# Designing an antibody against the J-domain of CbpA

The target is CbpA, a bacterial DnaJ-class chaperone. Its J-domain carries the His-Pro-Asp motif by which such proteins stimulate their Hsp70 partners. The antibody sits over that motif and the helices beside it, and the chemical problem is a mixed surface: lysines and arginines alternate with glutamates and aspartates, and a few greasy or aromatic side chains lie between them. A binder has to satisfy the charges and still find something to pack against.

Structures and binding effects alike are computed here; nobody has measured them. Residues are numbered sequentially along each chain, not by an antibody scheme.

Target sequence: MELKDYYAIMGVKPTDDLKTIKTAYRRLARKYHPDVSKEPDAEARFKEVAEAWEVLSDEQRRADKC

Starting antibody, heavy then light chain: VH: QVQLVQSGAEVKKPGSSVKVSCKASGGIFEDFTISWVRQAPGQGLEWMGWIVVMLDITNYAQKFQGRVIITADESSNTAYMELNSLKSEDTAVYYCAKGYNGGYGYRGYPAGNYFDIWGQGTMVTVSS VL: DIVLTQTPLSLPVSLGDQASISCRSSQSLLDDIGYNMLHWYLQKPGQSPKLLIYKASYRASGVPDRFSGSGSGTDFTLKISRVEAEDLGVYFCSQSLTSRSITFGAGTKLELK

Structure prediction before any mutation:
């Protein structure tokens, strides 16, 4: 099983709040979105960023409601 | 349980514009992809475009490019579709529909949308 | 745009009959990981469309097992094993292979003889 550092992928710290993580996601996802990006590795980077967002947002949303 | 509730019927003159609202309840609105699909009387379904709410990225069907504006307001959980320069052939029921914000069967990738929740429809009549 | 051709356009049935509806695509609907991006909706009179089948063969929540979808690539079929009164209406196939274009078939009206 490959362990991923989702915080590093997003360029955020584990102590950052959901608002900060969401801002990072929006920036990276817009940069790499396949429908708008000109980056050569856009699709691979978008999938990586999207996975990180899904994992980190689920954990943060659960933690914030506790 | 996600629900989509649309604004009421409208009667418009040719050359005017219409803005239809689509309010979501349940779920997390910013995770949605919202599409707009219309149906002229006795006709089939025609996709107009969609918005990825979180990213504010829109795609429009070529037929509507330049006449349609799709927006979303996260603070009110409401998506909007504005259609400009109305003609009589724009008379139709307009639906909003939710896709999920994923695509590859893999979390978070926005492709392969299918519409699992539909609004009730908004009749827009364009007549002189 | 990807064109979807449904046949027949009208399908008269008796209650209890088996029904079969075809949807043919102008291009393959297989995505790069092997899912067919073809979906089926039912629109009953006076109602919004409702999802029946997604990705060619997966039944949506609450859809009875008398509905089944099959096919791959360009040729797809929706079958109803025993038609009930609540199944009457117009069936649409739809494709979502790319995020830039979503298209629908013209519809098949399932109606009593």
């Amino acid at each position: 099983m490959e362990l991923k550092d989702y915080y590093a992928i997003m360029g955020v710290k584990p102590t950052d709040d959901l608002k900060t993580i969401k801002t990072a996601y929006r920036r990276l996802a817009r940069k790499y979105h396949p429908d708008v990006s000109k980056e050569p590795d856009a699709e691979a980077r978008f999938k990586e960023v999207a996975e990180a967002w899904e994992v980190l947002s689920d954990e943060q949303r659960r933690a914030d409601k506790c | 349980q996600v629900q989509l509730v649309q604004s009421g019927a409208e009667v418009k003159k040719p050359g005017s514009s219409v803005k239809v609202s689509c309010k979501a309840s349940g779920g997390i609105f910013e995770d949605f992809t919202i599409s707009w699909v219309r149906q002229a009387p006795g006709q089939g379904l025609e996709w107009m475009g969609w918005i990825v709410v979180m990213l504010d990225i829109t795609n429009y069907a070529q037929k509507f490019q330049g006449r349609v504006i799709i927006t979303a307001d996260e603070s009110s959980n409401t998506a909007y579709m504005e259609l400009n320069s109305l003609k009589s052939e724009d008379t139709a029921v307009y639906y909003c529909a939710k896709g999920y914000n994923g695509g590859y069967g893999y979390r978070g990738y926005p492709a392969g949308n299918y519409f699992d929740i539909w609004g009730q429809g908004t009749m827009v009549t364009v007549s002189s | 745009d990807i064109v979807l051709t449904q046949t027949p356009l009208s399908l008269p049935v008796s209650l209890g009959d088996q029904a079969s509806i075809s949807c043919r695509s102008s291009q393959s609907l297989l995505d790069d990981i092997g899912y067919n991006m073809l979906h089926w909706y039912l629109q009953k009179p006076g109602q919004s469309p409702k999802l029946l089948i997604y990705k060619a063969s997966y039944r949506a929540s609450g859809v009875p097992d008398r509905f089944s979808g099959s096919g791959s690539g360009t040729d797809f079929t929706l079958k109803i094993s025993r038609v009930e009164a609540e199944d009457l209406g117009v069936y649409f196939c739809s494709q979502s292979l790319t995020s830039r274009s979503i298209t629908f078939g013209a519809g098949t009206k399932l109606e009593l003889k």

At the start, heavy Met54 and Leu55 (CDR-H2) pack around target Tyr25 and Arg26, while heavy Glu30 and Asp31 (CDR-H1) pair with target Lys22 and Arg61. Heavy Tyr109 (CDR-H3) and light Ser99 and Arg100 (CDR-L3) reach the motif region.

## Heavy Gly108→Leu and heavy Tyr109→Arg

Q: Do heavy Gly108→Leu and heavy Tyr109→Arg, both in CDR-H3, improve the affinity of this binder for the target?

A: No, predicted affinity is steady, so the start remains the best design so far. Gly108 only grazes target Phe46; Leu108 packs on Tyr25, and its backbone hydrogen-bonds to His33. Tyr109 packs on Pro34, Glu43, Phe46 and Lys47, whereas Arg109 keeps Pro34 and Phe46 and adds a salt bridge with Glu43. Contacts to target Arg61 from heavy Ile28, Glu30 and Asp31 disappear, which may offset the gains.

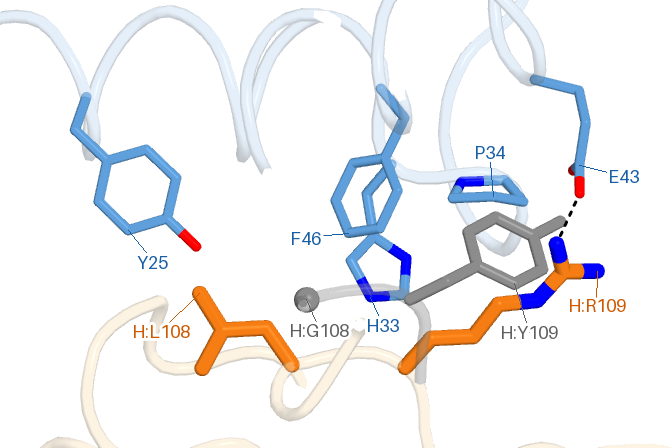
Heavy Gly108→Leu and Tyr109→Arg near target Tyr25, His33, Pro34, Glu43 and Phe46, with old side chains gray, new ones orange and target residues blue. Each close-up shows one of several predicted models, with close polar atoms joined by dashes; the text goes by what most predictions agree on, which may be fewer bonds.

## Heavy Glu30→Asp and heavy Tyr104→Phe

Q: Does pairing heavy Glu30→Asp (CDR-H1) with heavy Tyr104→Phe (CDR-H3) cost us anything in binding to the target?

A: No cost is predicted; binding holds, and the start stays in place. Glu30 bridges target Lys22 and Arg61, while Asp30 bridges Lys22 and Arg26. The negative charge survives, which probably explains the even result. Tyr104 packs on Lys47, a contact Phe104 doesn't hold steadily.

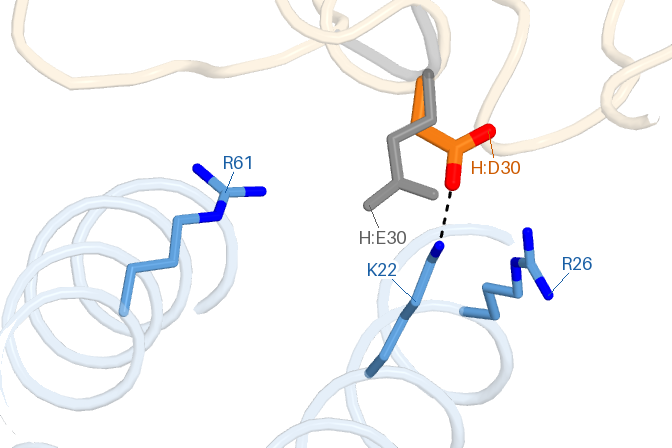
Heavy Glu30→Asp beside target Lys22, Arg26 and Arg61.

## Heavy Gly102→Arg and heavy Gly105→Tyr

Q: Were the binder to carry heavy Gly102→Arg and heavy Gly105→Tyr, two CDR-H3 swaps, how would it fare against the best design so far?

A: Likely better, by prediction, and both swaps are carried forward. Neither glycine touches the target steadily. Arg102 forms a salt bridge with target Asp58 and hydrogen bonds to Ser57 and the backbone of Glu54, despite sitting near the like-charged Arg61. Tyr105 packs on Lys47. Side chains now reach the target where there were none, a plausible reason for the gain, though the pair can't be separated here.

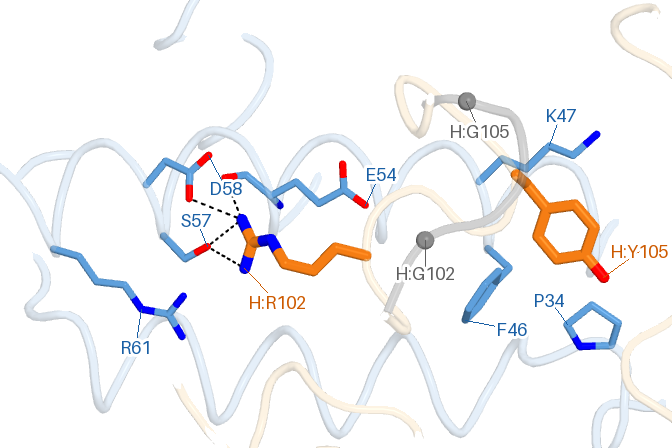
Heavy Gly102→Arg and Gly105→Tyr with target Pro34, Phe46, Lys47, Glu54, Ser57, Asp58 and Arg61.

## Heavy Asn59→Asp and light Ser99→Gly

Q: Would you expect heavy Asn59→Asp (CDR-H2) with light Ser99→Gly (CDR-L3) to help this binder engage the target?

A: Yes, the prediction is that it should help, and this becomes the best design so far. The local contacts don't explain why: Asn59 and Ser99 each hydrogen-bond to target Asp35, and their replacements hold no steady contact. The modelled pose shifts, however. Heavy Leu55 now packs on Phe46, Tyr105 on Ala50, and the backbone of Arg107 hydrogen-bonds to Glu43. That rearrangement may matter more than the lost bonds.

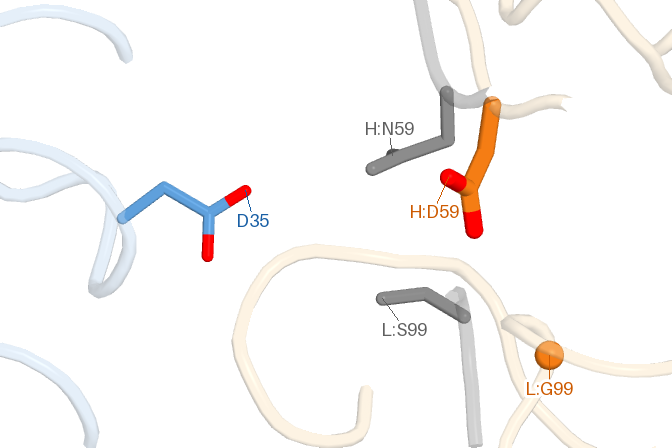
Heavy Asn59→Asp and light Ser99→Gly around target Asp35.

## Heavy Ile57→Arg and heavy Asp59→Asn

Q: Do heavy Ile57→Arg and heavy Asp59→Asn, the second restoring the starting residue, improve the affinity of this binder?

A: No, predicted affinity drops sharply, and neither swap is kept. On paper Arg57 looks good: Ile57 only grazes target His33, while Arg57 packs on it and forms a salt bridge with Asp35. Residue 59 has no steady contact either way. Packing does thin out elsewhere, with Met54 leaving Trp53 and Leu55 leaving Arg26, but these contacts don't clearly account for so large a loss.

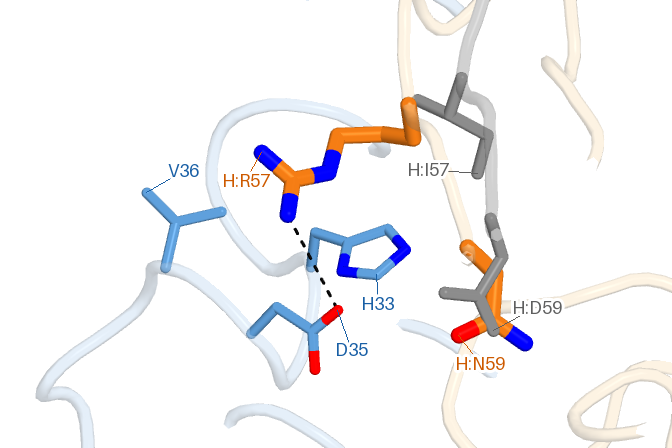
Heavy Ile57→Arg and Asp59→Asn near target His33, Asp35 and Val36.

## Heavy Leu55→Thr and heavy Gly108→Pro

Q: Does combining heavy Leu55→Thr (CDR-H2) with heavy Gly108→Pro (CDR-H3) cost us anything in binding?

A: Yes, much of the binding is predicted to be lost, so the best design so far is unchanged. Leu55 packs on target Tyr25, Arg26, Ala29 and Phe46; Thr55 keeps only Tyr25, plus a backbone hydrogen bond to Arg30. Pro108 retains Gly108's backbone bond to His33 and packs on His33, Pro34 and Phe46. Threonine's smaller, more polar side chain likely suits the greasy contacts less well, though the proline could share the blame.

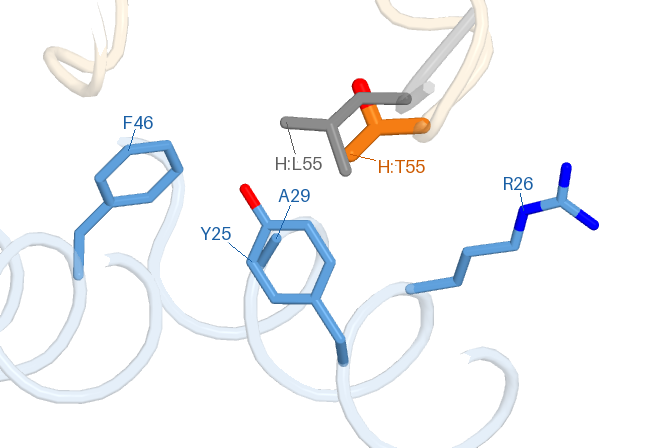
Heavy Leu55→Thr against target Tyr25, Arg26, Ala29 and Phe46.

## Heavy Val52→Ile and heavy Ile57→Arg

Q: Were the binder to carry heavy Val52→Ile and heavy Ile57→Arg, both in CDR-H2, how would it compare with the best design so far?

A: Likely far worse, according to the predictions, and it is set aside. Val52 has no steady contact with the target and Ile57 only brushes His33. The model can't place the altered binder reliably, so there are no new contacts to read and no structural explanation to offer.

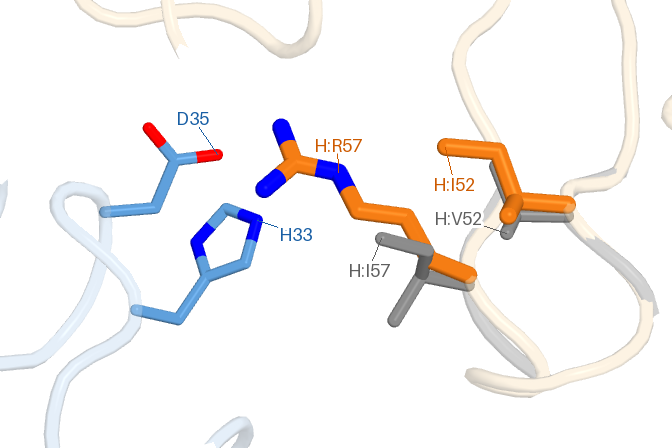
Heavy Val52→Ile and Ile57→Arg, laid onto the earlier pose, with target His33 and Asp35.

## Heavy Arg102→Lys and heavy Tyr109→Ile

Q: Would you expect heavy Arg102→Lys and heavy Tyr109→Ile, both in CDR-H3, to help engagement?

A: No, they are predicted to hinder it, and the previous design stands. Arg102 packs on target Glu54, hydrogen-bonds to Ser57 and pairs with Asp58; Lys102 merely skims Glu54. Tyr109 packs on His33 and hydrogen-bonds to Asp35, while Ile109 keeps only the packing. Losing polar contacts at both positions probably hurts, but the shares are unknown.

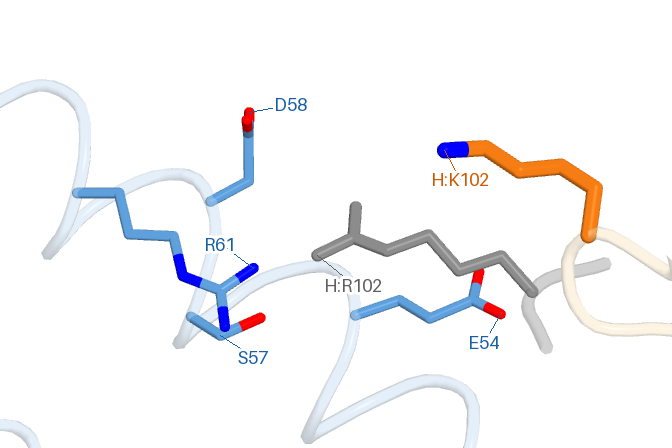
Heavy Arg102→Lys near target Glu54, Ser57, Asp58 and Arg61.

## Heavy Ile28→Asp and heavy Ile57→Tyr

Q: Do heavy Ile28→Asp (CDR-H1) and heavy Ile57→Tyr (CDR-H2) improve this binder's affinity for the target?

A: No, affinity is predicted to fall a long way, and nothing is carried forward. Ile28 packs on target Arg61 and Ile57 lightly touches His33. No trustworthy placement emerges for the new side chains, so the contacts leave the loss unexplained.

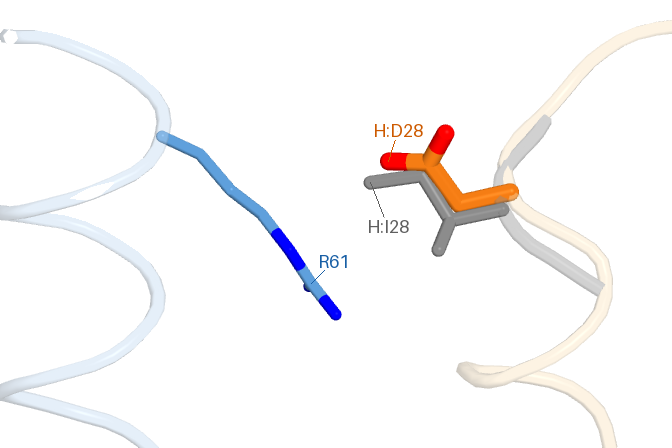
Heavy Ile28→Asp, laid onto the earlier pose, with target Arg61.

## Heavy Arg102→Tyr and heavy Tyr106→Ile

Q: Does swapping heavy Arg102→Tyr and heavy Tyr106→Ile in CDR-H3 cost us anything in binding?

A: Yes, some binding is predicted to be lost, and Arg102 and Tyr106 stay. Tyr102 only skims target Glu54, giving up the links to Ser57 and Asp58. Residue 106 grazes Glu43 before and after. A neutral tyrosine can't replace arginine's charge pairing with Asp58, a likely part of the loss.

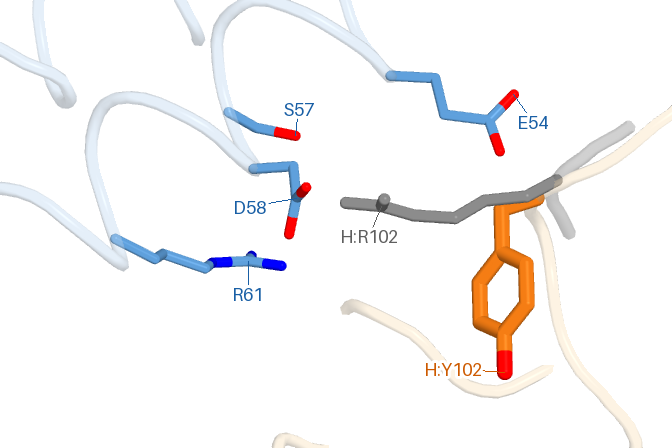
Heavy Arg102→Tyr near target Glu54, Ser57, Asp58 and Arg61.

## Heavy Glu30→Tyr and heavy Gly103→Asn

Q: Were the binder to carry heavy Glu30→Tyr (CDR-H1) and heavy Gly103→Asn (CDR-H3), how would it fare against the best design so far?

A: Likely better, the predictions say, so both swaps go forward. Glu30's salt bridges with target Lys22 and Arg61 give way to Tyr30 packing on Lys22 and Trp53 and hydrogen-bonding to Arg61. Gly103's backbone bond to Glu54 becomes a glancing touch from Asn103. Tyrosine's aromatic surface beside Trp53 may explain the gain, though asparagine's part is unresolved.

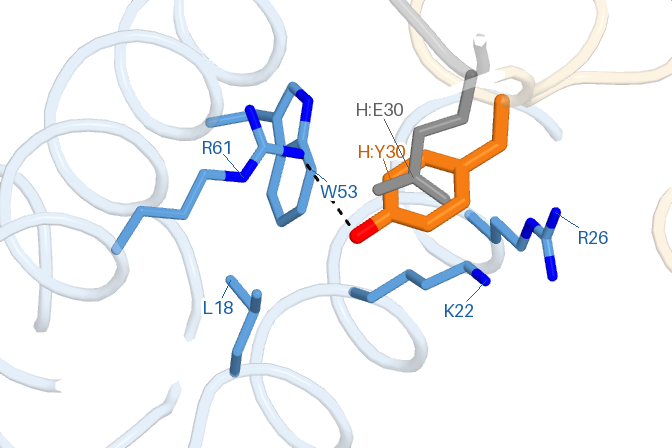
Heavy Glu30→Tyr with target Leu18, Lys22, Arg26, Trp53 and Arg61.

## Heavy Ile57→Thr and heavy Gly108→Leu

Q: Would you expect heavy Ile57→Thr (CDR-H2) and heavy Gly108→Leu (CDR-H3) to help this binder engage the target?

A: No, engagement is predicted to suffer badly, and the swaps are dropped. Ile57 packs on target His33, which Thr57 barely reaches. Leu108 gains Tyr25, Phe46 and Ala50 but loses Gly108's backbone bond to His33. Meanwhile heavy Leu55 leaves Tyr25 and Phe46, and Arg102 loses Asp58. The bulkier Leu108 may be displacing better contacts.

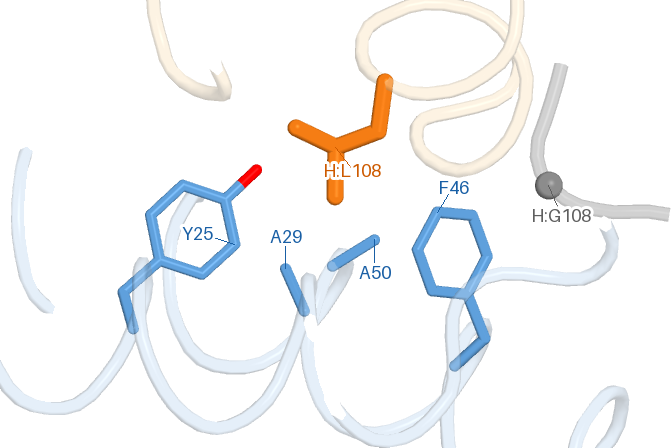
Heavy Gly108→Leu near target Tyr25, Ala29, Phe46 and Ala50.

## Heavy Met54→Leu and heavy Tyr109→Arg

Q: Do heavy Met54→Leu (CDR-H2) and heavy Tyr109→Arg (CDR-H3) improve affinity?

A: No, predicted affinity is steady, and the best design so far keeps Met54 and Tyr109. Leu54 preserves the packing on target Lys22, Tyr25, Arg26 and Trp53 and the backbone bond to Arg26. Tyr109 packs on His33 and Asp35 and hydrogen-bonds to Asp35; Arg109 substitutes a salt bridge with Asp35. Similar greasy bulk at 54 and opposite charges at 109 fit an even result.

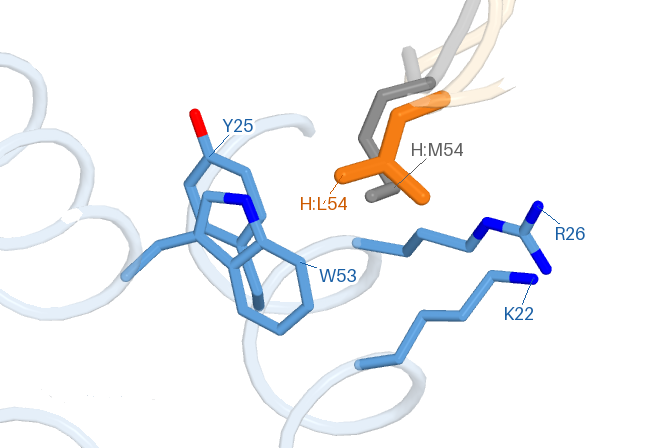
Heavy Met54→Leu against target Lys22, Tyr25, Arg26 and Trp53.

## Heavy Tyr30→Asp and light Arg100→Lys

Q: Does pairing heavy Tyr30→Asp (CDR-H1) with light Arg100→Lys (CDR-L3) cost us anything in binding?

A: Yes, binding is predicted to weaken, and both swaps are left out. Asp30 forms a salt bridge with target Lys22 but loses Tyr30's packing on Trp53 and hydrogen bond to Arg61. Light residue 100 just brushes Asp35 either way. The missing aromatic ring is the likelier culprit, though the swaps came together.

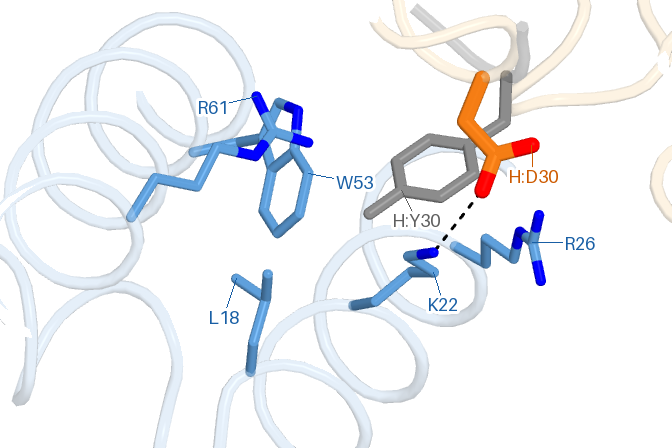
Heavy Tyr30→Asp with target Leu18, Lys22, Arg26, Trp53 and Arg61.

## Heavy Met54→Leu and heavy Tyr105→Gly

Q: Were the binder to carry heavy Met54→Leu and heavy Tyr105→Gly, how would it compare with the best design so far?

A: Likely worse, by prediction, so Met54 and Tyr105 remain. Leu54 keeps most of Met54's contacts, losing only the packing on target Arg26. Tyr105 packs on Phe46 and Ala50, while Gly105 just grazes Lys47. Glycine has no side chain to fill that greasy spot, which probably contributes to the loss.

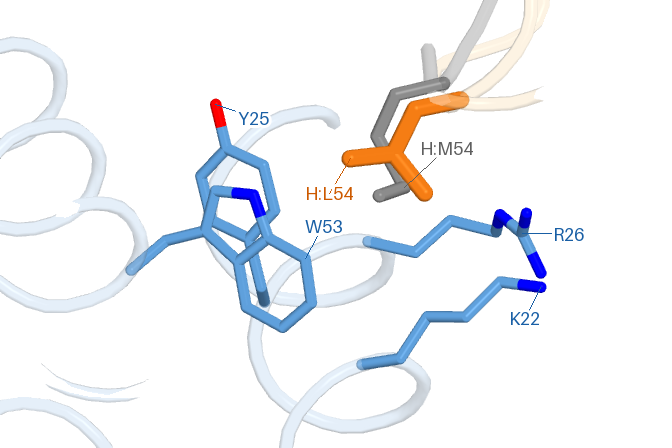
Heavy Met54→Leu against target Lys22, Tyr25, Arg26 and Trp53.

## The overall best

The overall best is the design that gained heavy Tyr30 and Asn103, on top of heavy Arg102, Tyr105 and Asp59 and light Gly99. It is predicted to bind far better than the start, with moderate confidence in its modelled interface.

Final antibody, heavy then light chain: VH: QVQLVQSGAEVKKPGSSVKVSCKASGGIFYDFTISWVRQAPGQGLEWMGWIVVMLDITDYAQKFQGRVIITADESSNTAYMELNSLKSEDTAVYYCAKGYNRNYYYRGYPAGNYFDIWGQGTMVTVSS VL: DIVLTQTPLSLPVSLGDQASISCRSSQSLLDDIGYNMLHWYLQKPGQSPKLLIYKASYRASGVPDRFSGSGSGTDFTLKISRVEAEDLGVYFCSQSLTGRSITFGAGTKLELK

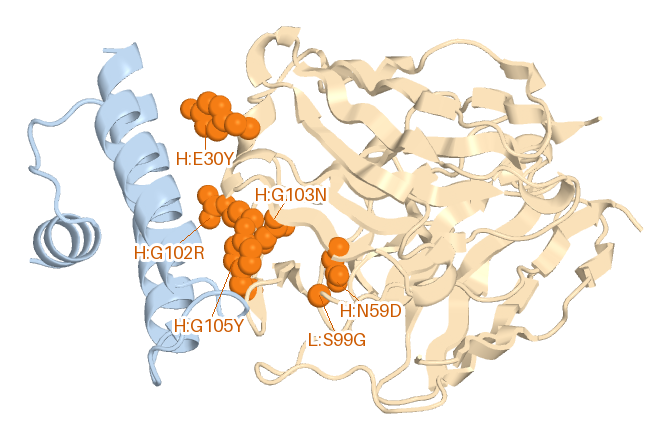
The whole final complex, with the target pale blue, the binder pale orange and side chains that differ from the start shown as orange spheres.

## What this target wants from a binder

The predictions favor a heavy-chain interface that mixes greasy packing with a few well-placed polar contacts. In CDR-H2, position 55 wants a greasy side chain such as leucine for target Tyr25, Arg26, Ala29 and Phe46. Position 54 seems to accept methionine or leucine. Isoleucine looks best kept at 57: arginine, tyrosine and threonine all come with large predicted losses, though always alongside another swap.

In CDR-H1, an aromatic at position 30 suits Lys22 and Trp53 better than an acid appears to. In CDR-H3, arginine at 102 answers Asp58, with lysine and tyrosine both looking weaker, and tyrosine at 105 covers Phe46 and Ala50. Position 109 appears to tolerate tyrosine or arginine near the motif; isoleucine is doubtful. Glycine is the safer choice at 108, since leucine brings no gain in one setting and accompanies a large loss in another, as does proline.

What to avoid is trading packing for charge by reflex. Arginine at 57 gains a salt bridge with Asp35 in one model, yet the predicted binding still collapses. And where paired swaps leave the credit unsettled, as with heavy Asp59 and light Gly99, testing each alone is the sensible next step.